Fitting a minibinder to a bacterial acetyltransferase

The surface this binder covers, on a putative bacterial acetyltransferase, is mostly beta sheet. One strand offers an exposed backbone edge, charged side chains lie across the neighbouring strands, and a helix borders the site. The binder is a 73-residue miniprotein.

The target sequence is: MKIRPYRETDTEALALLFTRAVHGLAGRDYDERQLKAWAPQPPDLDFWGTRLTTVRTLVAEENSEPVGFISYEQNGHIDLLYASPQSARQGVASALYRETEALLLSSGIRELFTEASTVARPFFESRGFQVTEEQRVELHGITFRRFGMRKVIAGHGE

The starting binder is: MEITAEEALRRLRAAGVRNYPYIRRIVEEMKAGLRDPRRMIFLIRLRNGKRFRFRIERVDPGTNEVRVTFEEL

Folding the sequences together gives this model.
């Protein structure tokens, strides 16, 4: 597995990866209306091109195929973190997160934060994040829970 | 009363909401024409018990300003 910066030629693959990952949650924590609102089909590639280039994006790939990505801002905000549901390799999300944490720490960031979905919350808790806010987002009667989460990453200094 | 999304985000920050970047991103996408300006409501609850409602009302067609109502509950 190789982690590298996003290239504009990745846009369609990552949009499809995101869309498949979200719709793979069907029959678990989300109904079809929620999944369609979260990940419209087909994905809008102009939207994704802008979303992935206006922040920092890292791509995990195996056998020259994207298997996950993370997007983040240089202020410590983790925007998106997604791994392919078809990948047999575990730990893609952990590897992407670990690389991002290291990069932000080396740039002087002392605290990370994100707005996690219900299904993403346990991952971030296992990485040491704590819930500091609860948010509900409503669109046309369709409601999503999100959790504002934060982690201090600079705690050891002499 | 409707105010700009930028002013409402400023008020959210002043009230101690730290995880506002998701809301900011949605506002920026609406301003850029990349997201449907349909109404969205964000209900935010802090650990200290304070609660807020941030409701997107519309995008001004002449200025591209996102207009919102914002209130502490």

The binder's first strand runs along the target's Glu134 to Glu138. A binder loop carrying Arg18 and Asn19 rests on the sheet, and the binder's second helix reaches toward the target's Glu73 and Asp79.

All structures and binding changes here are computed predictions, with nothing measured. Each step mutates the parent, meaning the best design so far, and is compared with it.

Step 1. Hypothetically, would isoleucine in place of Leu43 make this binder worse or better at binding?

Result: Neither, by prediction, so the parent stays. Both residues hydrogen-bond through their backbone to the target's Arg136, though only leucine also packs against it. The strand pairing seems to matter more here than that side-chain contact.

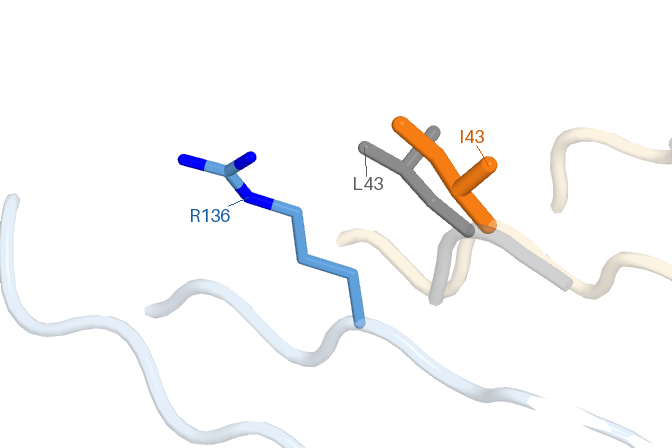
Isoleucine (orange) in place of the binder's Leu43 (gray), with the target's Arg136 in blue. Each close-up shows one of several predicted models, with close polar atoms joined by dashes; the discussion ignores those that don't recur across predictions.

Step 2. Were the binder to carry aspartate in place of Asn19, how would it fare against the parent?

Result: Likely far worse. From its loop, Asn19 hydrogen-bonds to the target's Glu115 and Arg150 and to the backbone of Thr114 and Met149. The variant has no reliable predicted placement. Aspartate keeps the shape but loses the amide's hydrogen-bond donor, and its charge probably sits badly near the target's Glu115 and Glu133.

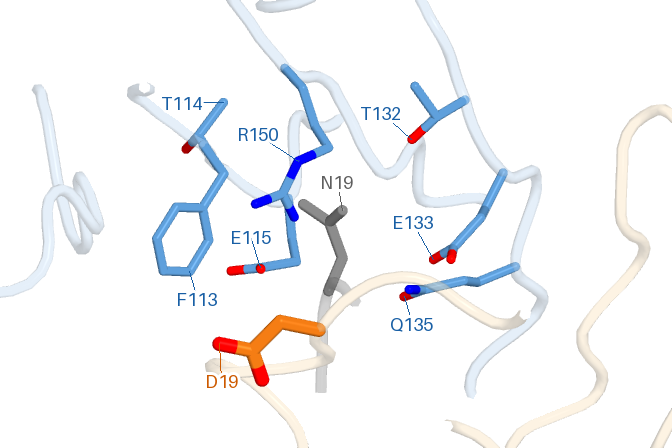
Aspartate in place of Asn19, near the target's Thr114, Glu115, Glu133 and Arg150.

Step 3. Which direction does binding move with asparagine in place of Leu46?

Result: Downward, in the prediction. Leu46, at the end of the binder's pairing strand, lies against the target's Glu133, and with asparagine the binding arrangement becomes uncertain. A polar residue with little liking for strands may disturb both packing and backbone shape.

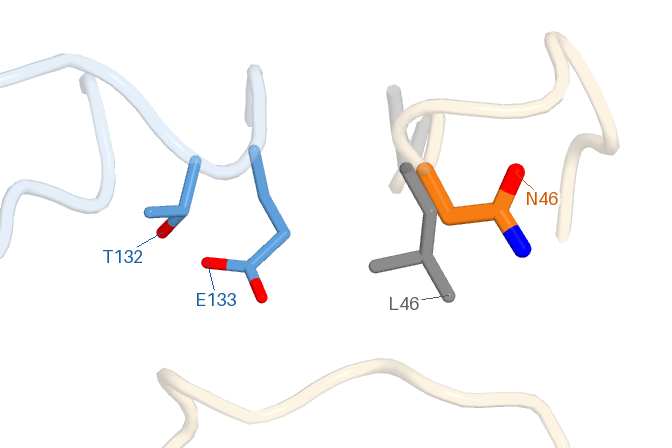
Asparagine in place of Leu46, beside the target's Thr132 and Glu133.

Step 4. Does glutamate in place of Asn19 improve complementarity at the interface?

Result: No, predicted binding worsens. The loop's hydrogen-bond network gives way to a complex that cannot be modelled with confidence. As with aspartate, a negative charge near the target's glutamates is a plausible cause, although the setback is smaller.

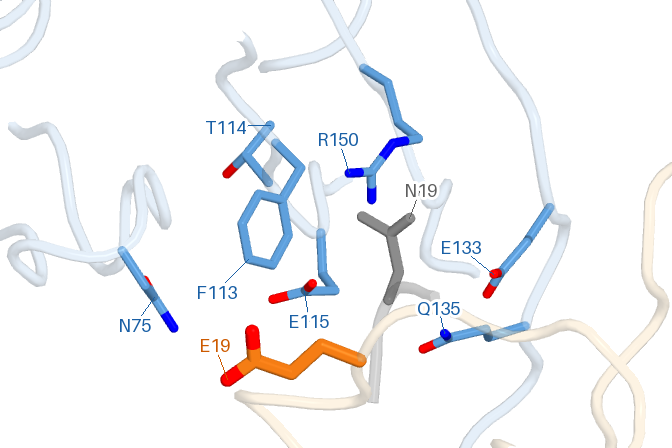
Glutamate in place of Asn19, overlaid on the parent's pose near the target's Thr114, Glu115, Glu133 and Arg150.

Step 5. Does tyrosine in place of Asn19 reduce how well the binder holds onto the target?

Result: Yes, the predicted hold is greatly reduced. Asn19 nestles against the target's Glu115, Glu133 and Gly148, while the tyrosine variant finds no dependable fit. The ring is probably too bulky to reproduce the amide's interactions.

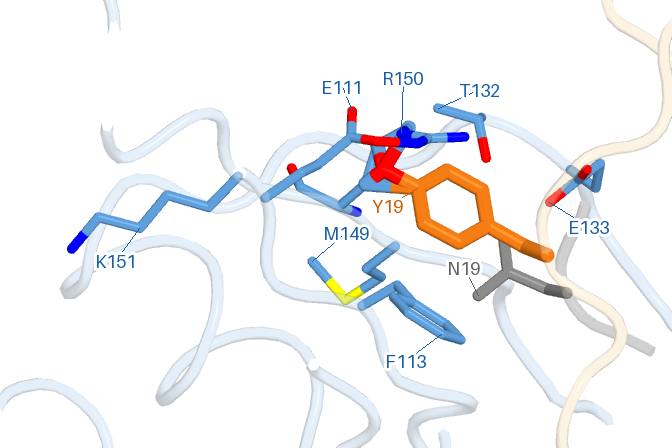
Tyrosine in place of Asn19, with the target's Phe113, Glu133, Met149 and Arg150.

Step 6. Would glutamate in place of Arg25 make the binder worse or better at binding?

Result: Far worse, as modelled. Arg25, on the binder's second helix, forms salt bridges with the target's Glu73 and Asp79, despite lying near the target's positive Arg51. The variant cannot be placed reliably. Reversing the charge presumably turns attraction to the acidic pair into repulsion, outweighing any relief near Arg51.

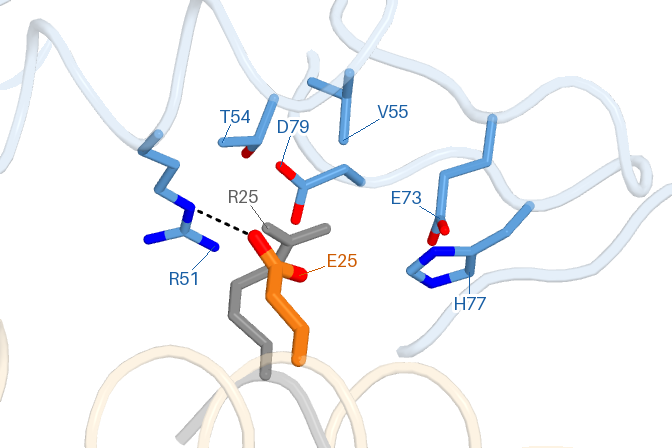
Glutamate in place of Arg25, among the target's Arg51, Glu73 and Asp79.

Step 7. With proline in place of Asp36, how would the binder fare relative to the parent?

Result: Likely far better, and this variant becomes the parent. Neither residue makes steady contact with the target from this loop position, but the surroundings change. The binder's Glu29 gains a salt bridge to the target's Arg51, its Leu34 meets the target's Phe47, and its Arg38 meets the target's Leu139. The binder's Arg35 also loses its close approach to the like-charged Arg51. Proline restricts backbone rotation, so it may hold the loop in a shape that presents its neighbours better.

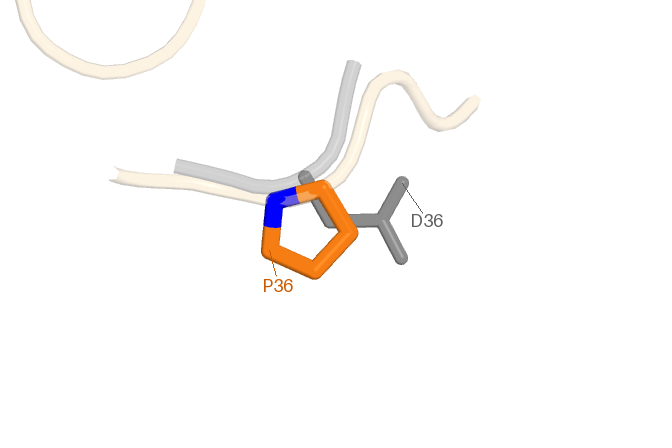
Proline in place of Asp36, with no target residue close enough to draw.

Step 8. Which way does binding move with serine in place of Arg18?

Result: Sharply downward, by prediction. Arg18 forms a salt bridge with the target's Glu111. Serine loses it, though it hydrogen-bonds to the target's Glu133 and Arg150. Next door, the binder's Asn19 loses its hydrogen bonds to the target's Thr114 and Glu115 and its packing against Glu133, suggesting that arginine helps position the whole loop.

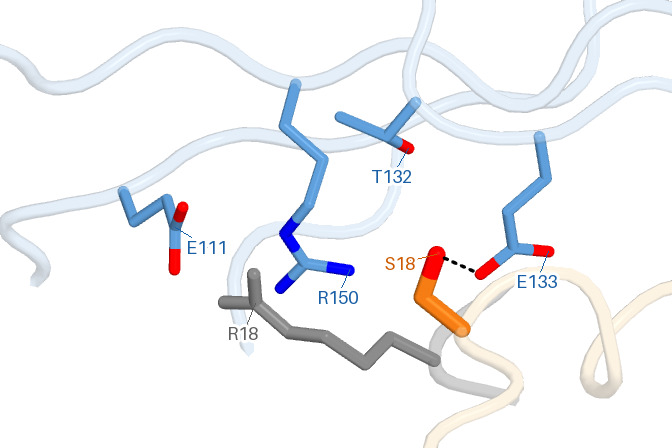
Serine in place of Arg18, near the target's Glu111, Glu133 and Arg150.

Step 9. Does arginine in place of Met40 improve the fit with the target?

Result: No, computed binding is much worse. Met40, in the binder's pairing strand, rests against the target's Leu139. No trustworthy arrangement emerges with arginine, whose charged tip is probably a poor partner for that nonpolar surface.

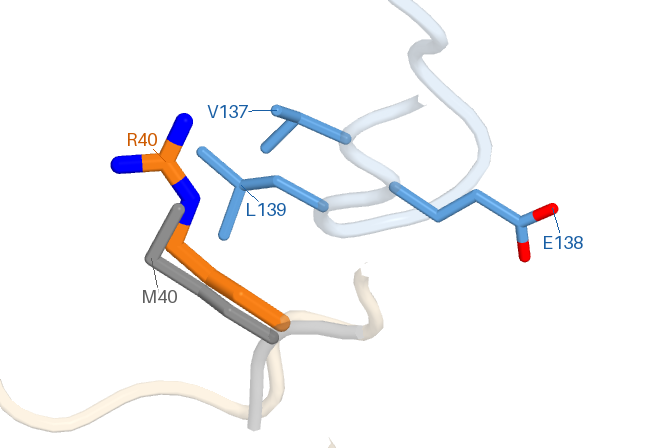
Arginine in place of Met40, overlaid on the parent's pose beside the target's Val137, Glu138 and Leu139.

Step 10. Does glutamine in place of Asn19 loosen the binder's hold?

Result: Yes, the expected hold is far weaker. Asparagine's bonds to the target's sheet have no clear replacement, because the variant's placement is uncertain. Glutamine keeps the amide but adds a carbon, which in this parent may push it out of alignment.

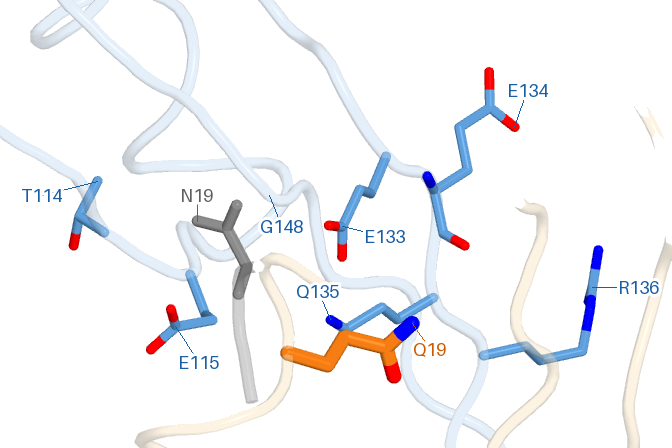
Glutamine in place of Asn19, overlaid on the parent's pose near the target's Thr114, Glu115, Glu133 and Gly148.

Step 11. Hypothetically, would glycine in place of Asn19 make binding worse or better?

Result: Far worse in the prediction, with no well-defined complex. Glycine removes the side chain that reaches the target's Thr114, Glu115, Met149 and Arg150, and it may also leave the loop too flexible. Avoiding bulk and charge is apparently not enough here.

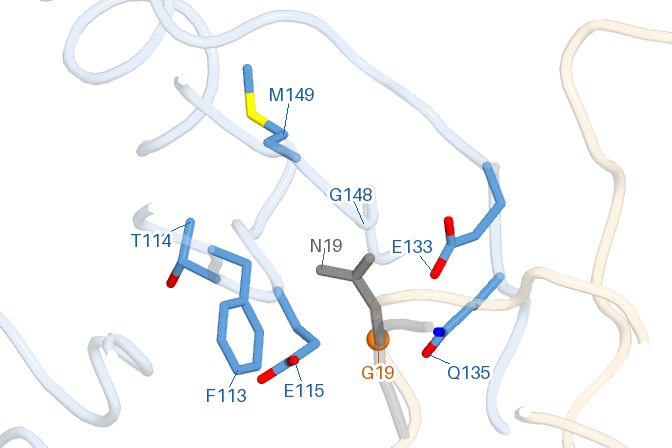
Glycine in place of Asn19, with the target's Thr114, Glu115, Glu133 and Met149.

Step 12. Were the binder to carry glutamate in place of Arg47, how would it compare with the parent?

Result: Likely on par, so the parent stays. In the loop after the pairing strand, Arg47 leans on the target's Thr132 and shares a backbone hydrogen bond with it. Glutamate keeps only the packing, which suggests that neither the bond nor the positive charge is essential.

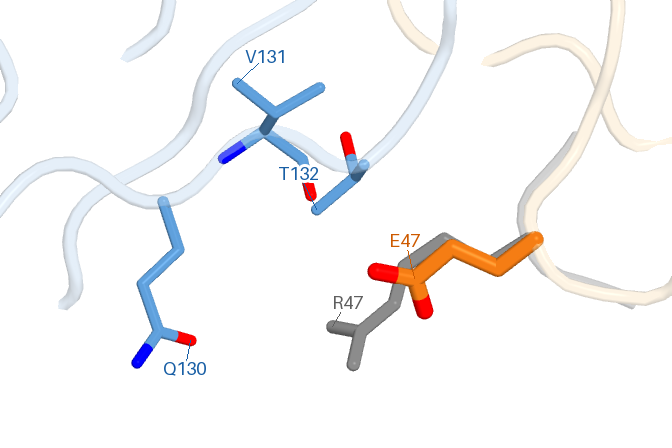
Glutamate in place of Arg47, beside the target's Gln130, Val131 and Thr132.

Step 13. Which direction does binding take with isoleucine in place of Arg39?

Result: Steeply downward, as computed. Arg39, in the binder's pairing strand, only grazes the target's Glu138 and Leu139, yet the variant has no convincing placement. These contacts do not explain so large a loss.

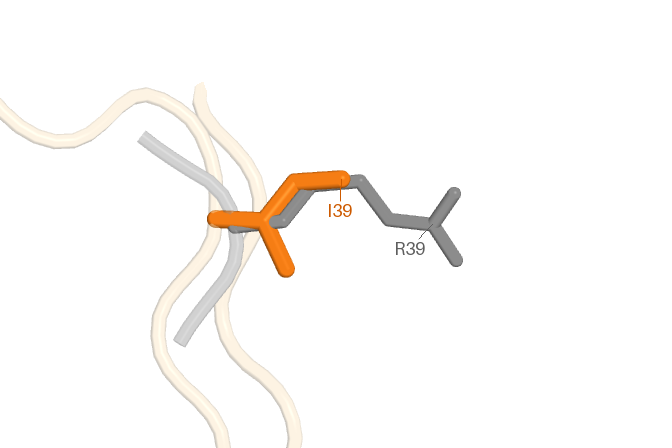
Isoleucine in place of Arg39, overlaid on the parent's pose, with no target residue close enough to draw.

Step 14. Does leucine in place of Ile44 improve complementarity?

Result: No, modelled binding worsens greatly. Both strand residues touch the target's Gln135, and the binder's Ile41 even gains packing against the target's Glu138. However, the binder's Arg18 and Asn19 lose hydrogen bonds to the target's Glu133 and Glu115, respectively, and its Tyr22 loses contact with the target's Val137. Moving the side chain's branch point may shift how the strand sits relative to the loop and helix.

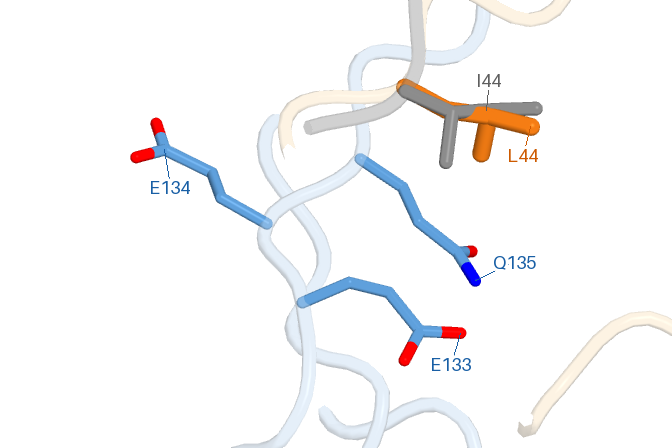
Leucine in place of Ile44, along the target's Glu133, Glu134 and Gln135.

Step 15. Do glutamine in place of Asn19 and glutamate in place of Leu43, together, reduce the binder's hold?

Result: No, the predicted hold becomes firmer, and both mutations pass into the new parent. Gln19 keeps hydrogen bonds to the target's Thr114, Glu115 and Arg150 and adds packing against Phe113, while giving up the bonds to Met149, Glu133 and Gln135. Glu43 keeps the backbone pairing with the target's Arg136 but loses leucine's packing.

Elsewhere, the binder's Tyr22 leaves the target's Val137 and Arg146 for His77, which the binder's Pro21 no longer touches. The binder's Arg25 regains a salt bridge to the target's Glu73, and its Arg35 again approaches the target's Arg51.

Glutamine alone is predicted to be far worse in this same parent, so Glu43 changes how it is tolerated. The contacts do not show why, and Glu43 is untested alone, so the gain belongs to the pair.

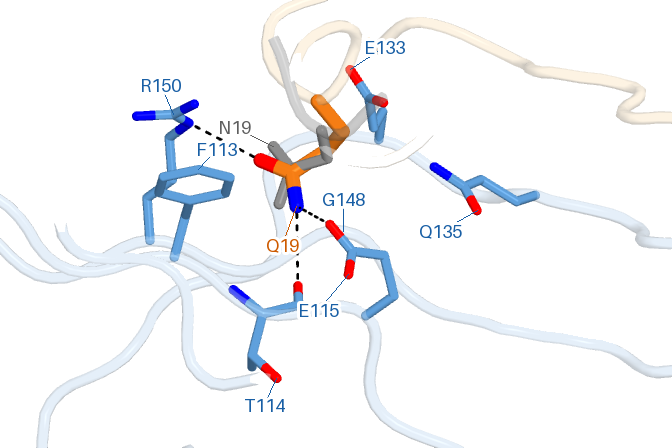
Glutamine in place of Asn19, among the target's Phe113, Thr114, Glu115 and Arg150.

Step 16. Would leucine in place of Arg47 make this binder worse or better at binding?

Result: Better, by prediction, and the mutation is kept. Leucine loses arginine's hydrogen bond to the backbone of the target's Val131 but still lies against Thr132. Farther away, the binder's Pro36 and Pro37 gain packing against the target's Phe47 and His140, respectively, and its Arg39 gains a salt bridge to the target's Glu138. The binder's Arg38 leaves the target's Leu139, and its Arg45 loses a salt bridge to the target's Glu134. Since glutamate here makes little difference in an earlier parent, the benefit may come from nonpolar packing or these distant adjustments more than from removing a positive charge.

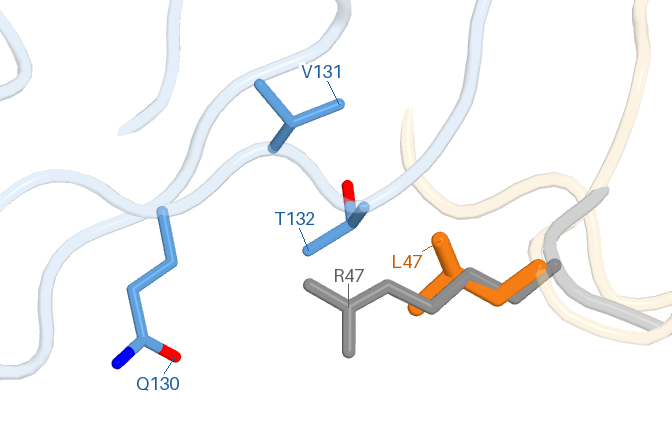
Leucine in place of Arg47, beside the target's Gln130, Val131 and Thr132.

The best design carries Gln19, Pro36, Glu43 and Leu47. It is predicted to bind far better than the starting binder, with a confidently modelled interface.

Its sequence is: MEITAEEALRRLRAAGVRQYPYIRRIVEEMKAGLRPPRRMIFEIRLLNGKRFRFRIERVDPGTNEVRVTFEEL

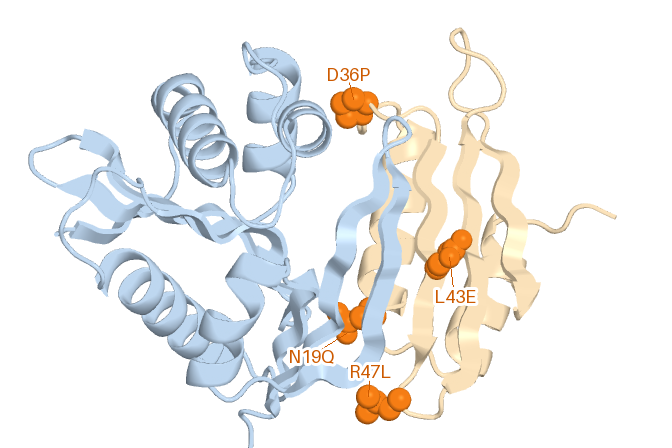
The whole final complex, with the target pale blue, the binder pale orange and the side chains that differ from the start as orange spheres.

Against this target, the predictions favor a binder strand whose positions 41, 43 and 45 pair with the backbone of the target's Glu138, Arg136 and Glu134. Position 43 accepts varied side chains, but its neighbours are choosier. The modelled preference is for nonpolar Met40, Ile44 and Leu46 over arginine, leucine and asparagine, respectively, and for Arg39 over isoleucine. In the flanking loops, it is for a rigid proline at 36 and a leucine at 47.

Away from the strand, the predictions favor arginines at binder positions 18 and 25, the first facing the target's Glu111 and the second its Glu73 and Asp79. They argue against shortening the first to serine or reversing the charge of the second. At binder position 19, they disfavor acids, a bulky tyrosine and a bare glycine, and favor a neutral amide that hydrogen-bonds into the target's sheet: asparagine, or glutamine when Glu43 accompanies it.